# Designing a minibinder for a HigA2-like protein

The target is a bacterial HigA2-like helix-turn-helix domain-containing protein.

Target sequence: MLALAHKIQEAIDRGVVQDQAEAARRLGVSRARLTQLLDLTLLAPGIQEELLFLEAVGGVEGVSERAVRPVVKHERWEEQRLEWTRIKR

Starting binder, 90 residues: SSRELDEFDKELIEEVLEFLKEKKKEYEEEIKKIKEEGGGEVAEVEVEAVREFLPTLIKVILMTLRRALLKQGLSPEDAEEIVDAVEAAV

Predicted complex (target, then binder):
Amino acid sequence: MLALAHKIQEAIDRGVVQDQAEAARRLGVSRARLTQLLDLTLLAPGIQEELLFLEAVGGVEGVSERAVRPVVKHERWEEQRLEWTRIKR
Amino acid sequence: SSRELDEFDKELIEEVLEFLKEKKKEYEEEIKKIKEEGGGEVAEVEVEAVREFLPTLIKVILMTLRRALLKQGLSPEDAEEIVDAVEAAV
């Protein structure tokens, strides 16, 4: 999930895909779903490290996008870390 | 004002730089520990996993920094220059 989000964002950045709307069309997902996926790339570095590690060792049983949605709502990484700690409890 | 780094931009950059420097150091120490305490096939697998994970983490976090700078209004060229400088410093 997180690794996929970064691959898609990189394709947009490199111009392989013109924008998020085109990426959503190519992937067969709604624009809203793509936006939710790409928002994961805005998570604080430590949170992304944890998610990336979970994807590497287990994959599908990792923390879902839905579970991190309350965290990514915070624009400041410090607030994200506080919310992340609460959820992991 | 608009295209120069403000305090928030500088905080993002420094946090990413410090995070990556610390993690590189931590993972290098983890490799040493695995080699000192382990041996054989299991240790070799564990070392390689860490060696593969660290570059991936660095790339992911640098892309995060780039995205954050673009959202703050920096040009793609300026954002890439900063990301390249951070990568070189790590």
């Amino acid at each position: 999930m997180l690794a996929l989000a970064h691959k898609i964002q990189e394709a947009i950045d490199r111009g392989v895909v013109q924008d998020q709307a085109e990426a959503a069309r190519r992937l067969g997902v709604s624009r809203a779903r793509l936006t939710q996926l790409l928002d994961l790339t805005l998570l604080a570095p430590g949170i992304q490290e944890e998610l990336l590690f979970l994807e590497a060792v287990g994959g599908v049983e990792g923390v879902s996008e839905r579970a991190v949605r309350p965290v990514v709502k915070h624009e400041r990484w410090e607030e994200q870390r506080l919310e992340w700690t609460r959820i992991k409890r | 004002s608009s295209r120069e780094l403000d305090e928030f931009d500088k905080e993002l950059i420094e946090e990413v730089l410090e995070f990556l420097k610390e993690k590189k150091k931590e993972y290098e120490e983890e490799i040493k520990k695995i080699k000192e305490e382990g041996g054989g096939e299991v240790a070799e697998v564990e070392v390689e996993a860490v060696r593969e994970f660290l570059p991936t983490l660095i790339k992911v976090i640098l892309m995060t920094l780039r995205r954050a700078l673009l959202k703050q209004g920096l040009s793609p060229e300026d954002a890439e220059e900063i990301v390249d400088a951070v990568e070189a410093a790590v």

Every structure here is computed, and every binding outcome is a prediction drawn from a modelled interface rather than a measurement.

## The central patch and its surroundings

Trial 1. Where does the K23Q, F53N variant land relative to the starting design?

Result: Far below it in predicted binding, so the start remains the current lead. The binder's K23 forms a salt bridge with target E49, while its F53 rests against target L52 and F53. The mutations remove a positive charge and an aromatic ring together, and no reliable bound arrangement emerges. Either loss could be responsible.

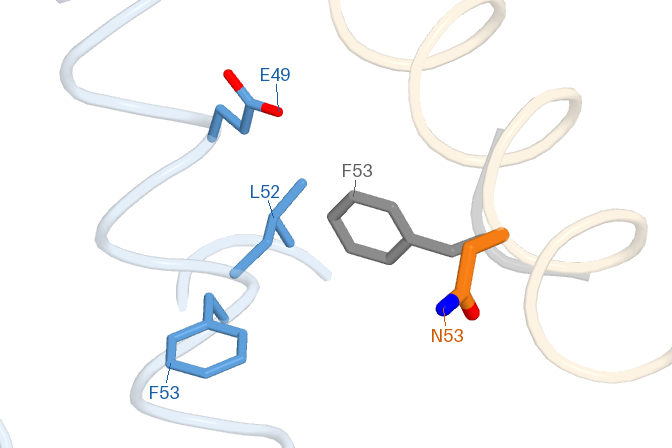
F53N near target E49, L52 and F53, with the old side chain gray, the new one orange and the target's residues blue. In every panel, a dashed line is a polar contact in that particular model; the text counts only contacts that most of the models share.

Trial 2. If the T64H, R67Y variant were built, would it bind better than the current lead?

Result: Probably not; it is predicted to fall far short. On binder helix 2, T64 hydrogen-bonds to target Q48 and the T41 backbone. The binder's R67 bonds to target Q9, T41 and the L38 backbone. The variant cannot be placed with confidence, perhaps because rigid rings cannot reproduce this polar network.

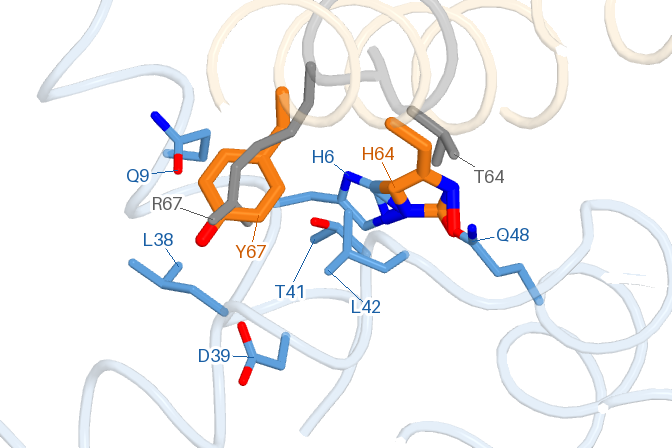
T64H and R67Y among target residues including Q9, L38, T41 and Q48.

Trial 3. How would L57H change the binder's engagement with the target?

Result: It greatly weakens predicted engagement. L57, on binder helix 2, lies against target E49 and L52. With histidine the model finds no convincing fit, which suggests that this spot needs a nonpolar side chain.

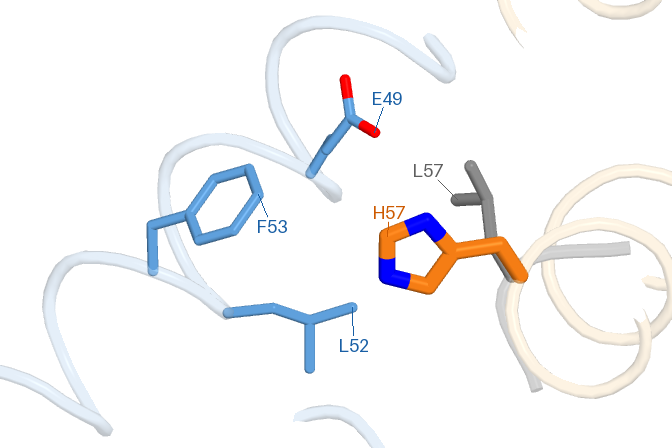
L57H beside target E49, L52 and F53.

Trial 4. What is the likely effect of K32E with E87D?

Result: No real change in predicted binding, and neither is kept. These positions, on binder helices 1 and 3, make no lasting contact with the target before or after, which may be why even a charge reversal is tolerated.

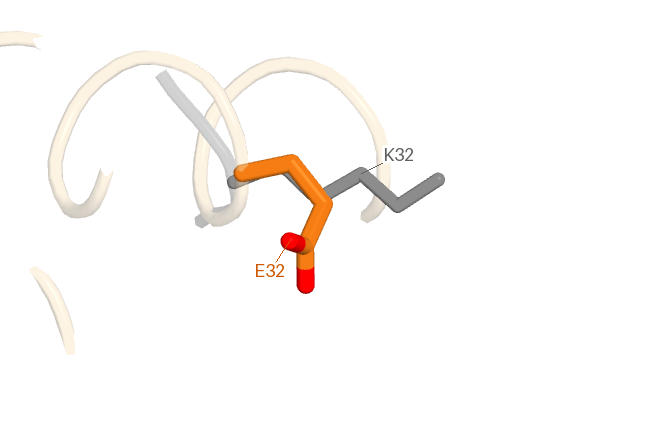
K32E, with no target residue near enough to draw.

Trial 5. Tighter or looser binding after I61Y?

Result: Much looser, by prediction. On binder helix 2, I61 sits against target P45. Tyrosine leaves the binding arrangement uncertain, possibly because its long, hydroxyl-tipped ring is too large for the space.

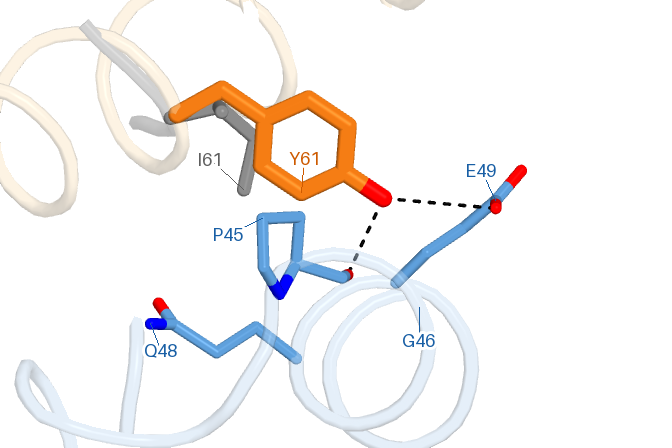
I61Y near target P45, G46, Q48 and E49.

Trial 6. Where does the E26K variant land relative to the current lead?

Result: On par in predicted binding, so it is set aside. E26, on binder helix 1, has no steady partner, and lysine only grazes target E49. Elsewhere, the binder's F53 gains contact with that glutamate, while its R67 loses hydrogen bonds to target L38 and T41. These shifts may cancel out.

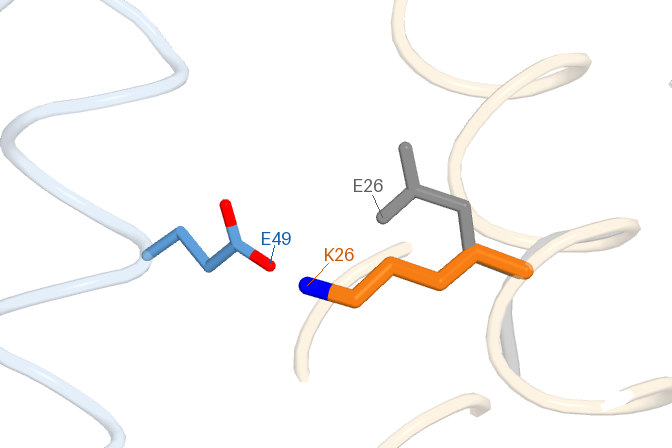
E26K and target E49.

Trial 7. Assuming the F19T variant were made, would it outbind the current lead?

Result: Probably not; it is expected to bind far less well. F19, on binder helix 1, covers target P45, G46 and E49. Glycine's lack of a side chain can leave a shallow surface suited to a flat ring. Threonine is probably too small to cover it, and the variant has no dependable modelled fit.

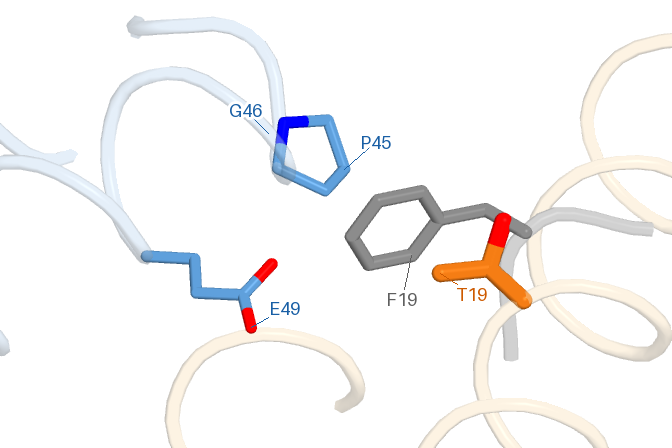
F19T beside target P45, G46 and E49.

## The flanks, around target W77 and H6

Trial 8. How would L12Q with Q72R alter engagement?

Result: The pair strengthens predicted engagement and is carried forward in the current lead. On binder helix 1, glutamine leans on target W77 as leucine did. On helix 2, R72 forms a salt bridge with target E75, where Q72 had no stable contact. The binder's F8, T56 and T64 also gain packing against target E75, L52 and Q48, respectively. The new charge pair is a plausible cause, but neither mutation is tested alone.

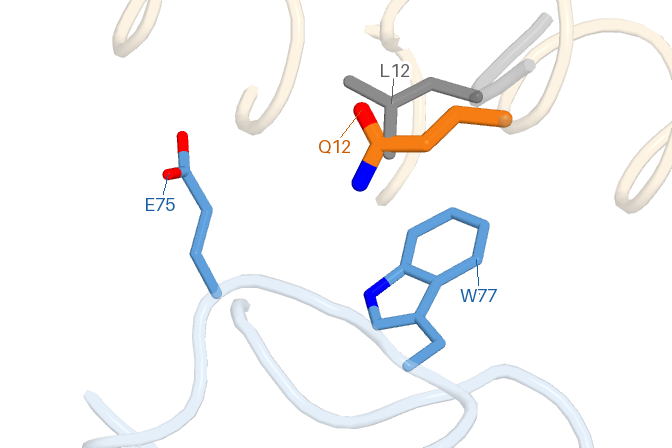
L12Q near target E75 and W77.

Trial 9. What is L70V likely to do?

Result: Predicted binding hardly moves, and leucine stays. L70, on binder helix 2, only brushes target D13, so the shorter valine seems to give up little by losing that touch. Other contacts shift both ways: the binder's I61 gains packing on target Q48, for example, while its T64 loses it.

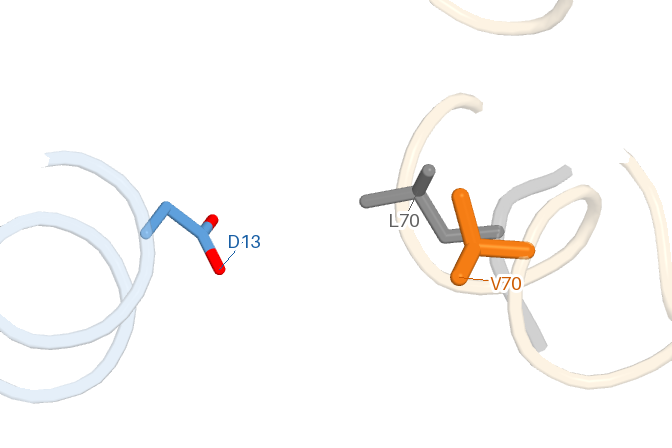
L70V and target D13.

Trial 10. Is binding tighter or looser after V60H?

Result: Tighter, as modelled, and V60H joins the current lead. Valine at this position on binder helix 2 touches only target H6, whereas histidine also reaches target A3 and L52. Among other shifts, the binder's K59 gains a salt bridge with target E10. The ring may fill space that valine leaves open, although the same side chain fared badly at binder position 57.

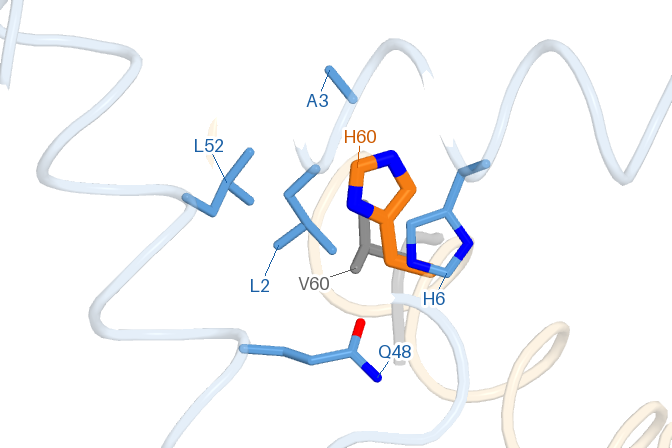
V60H among target L2, A3, H6, Q48 and L52.

Trial 11. Where does D9E with E26K place the binder relative to the current lead?

Result: Above it in predicted binding, and both mutations are kept. On binder helix 1, position 9 has no steady target contact in either form, while K26 now forms a salt bridge with target E49. That bridge is a tempting explanation, but E26K alone made no real difference in trial 6. D9E or the mutations adopted since then may also matter.

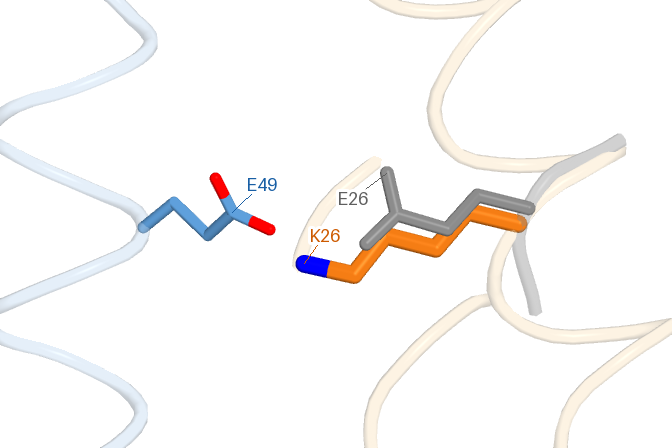
E26K shown with target E49.

Trial 12. If the H60V variant were built, would it beat the current lead?

Result: Probably not; its computed binding is weaker, so histidine stays. In the current lead, the binder's H60 touches target A3 and H6, and valine retains only H6. The salt bridges from binder K26 and K59 also disappear. This reversal supports the idea that the ring helps seat the binder.

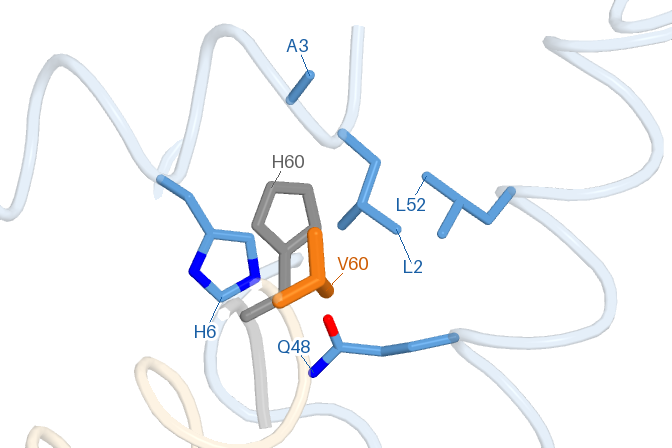
H60V among target L2, A3, H6, Q48 and L52.

## Along binder helix 2 and across to target E49

Trial 13. How would V47A affect engagement with the target?

Result: Predicted engagement is essentially unchanged, and the mutation is not adopted. Neither side chain at this position on binder helix 2 keeps contact with the target, so trimming it presumably costs the interface little.

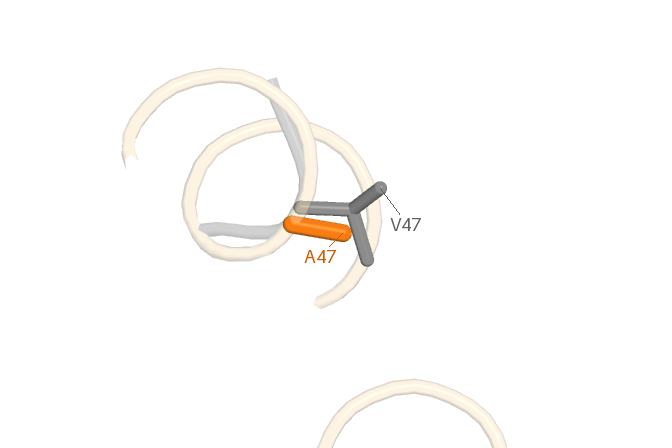
V47A, with no target residue close enough to show.

Trial 14. What is the likely effect of R66Y with R72N?

Result: A large predicted loss in binding. These arginines on binder helix 2 form salt bridges with target D13 and E75, respectively. Tyrosine merely skims D13, and asparagine finds no steady partner. Losing charge pairs probably explains the drop, though their shares cannot be separated.

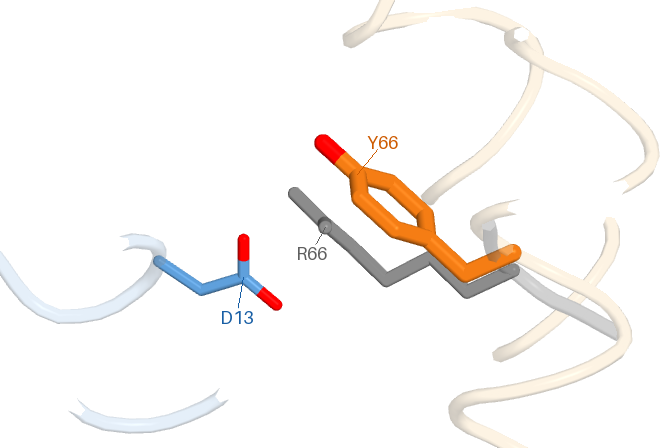
R66Y and target D13.

Trial 15. Tighter or looser after T56I?

Result: Looser, the model predicts. Threonine and isoleucine at this position on binder helix 2 both rest against target L52, so the contacts do not explain the loss.

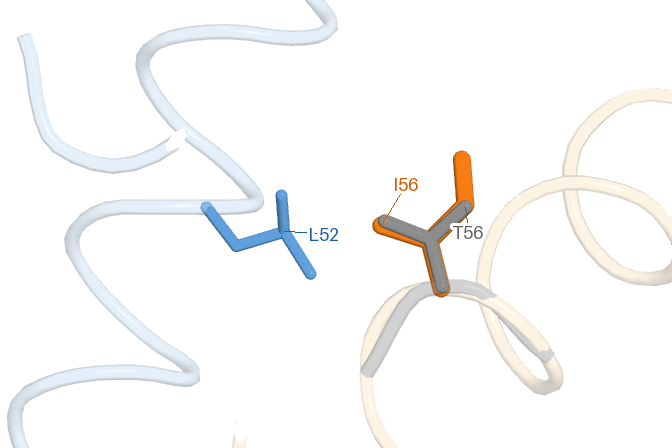
T56I beside target L52.

Trial 16. Where does the Y27N, R66Q variant stand against the current lead?

Result: Far below it in modelled binding. Y27, on binder helix 1, hydrogen-bonds to target E49, and the binder's R66 pairs with target D13. Neither replacement holds a contact, and binder K26 also loses its bridge to target E49. The shorter, neutral amides probably lack the reach or charge these sites call for.

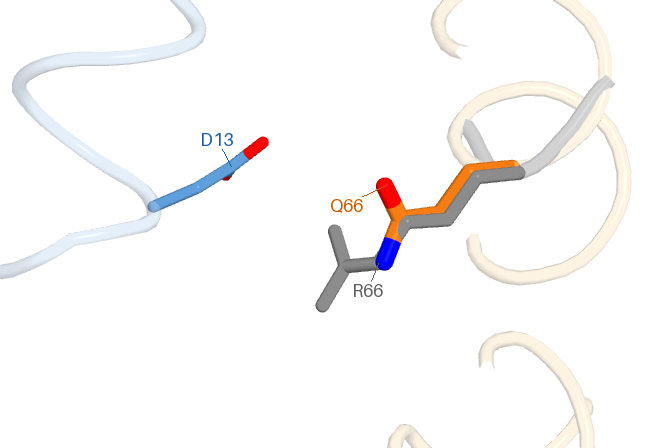
R66Q and target D13.

Trial 17. Would a variant with only Y27Q outbind the current lead?

Result: Probably not; it is predicted to fall short. Binder positions 27 and 26 again lose their links to target E49, suggesting that tyrosine helps organize this cluster. The milder loss than in trial 16 hints that binder R66 matters too, although the replacements at position 27 differ.

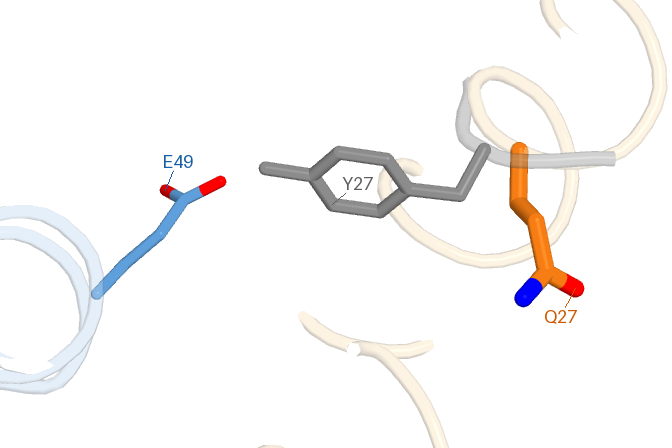
Y27Q and target E49.

## The whole interface

The best design comes from trial 11 and carries D9E, L12Q, E26K, V60H and Q72R. It is predicted to bind far better than the start, with a confidently modelled interface.

Final binder: SSRELDEFEKEQIEEVLEFLKEKKKKYEEEIKKIKEEGGGEVAEVEVEAVREFLPTLIKHILMTLRRALLKRGLSPEDAEEIVDAVEAAV

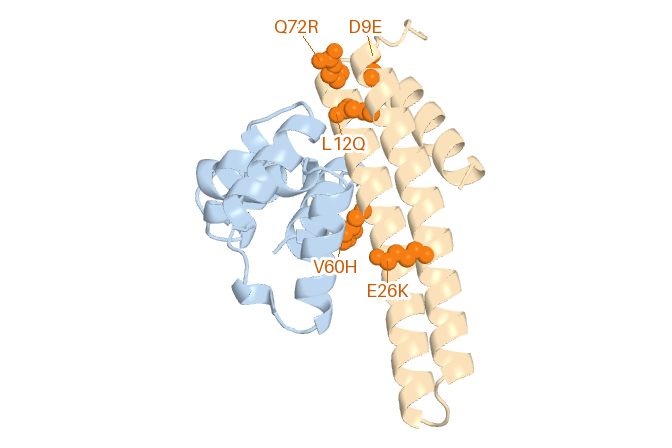
The final complex, with the target pale blue, the binder pale orange and side chains that differ from the start as orange spheres.

The predictions favor a nonpolar center, with the binder's F19, L57 and I61, and probably its F53, covering the target from P45 to F53. They also prefer histidine to valine at binder position 60, facing target A3 and H6.

Around that center, they favor positive charges and hydrogen-bond donors. The binder's K23, K26 and Y27 converge on target E49, and its K59, R66 and R72 meet target E10, D13 and E75. Binder T64 and R67 bond to the target around T41. Of these, only Y27 is shown to matter by a single mutation.

The predictions argue against a small side chain at binder position 19, a polar ring at 57, a bulky ring at 61, isoleucine at 56, and replacements that strip the target's acidic residues of their partners.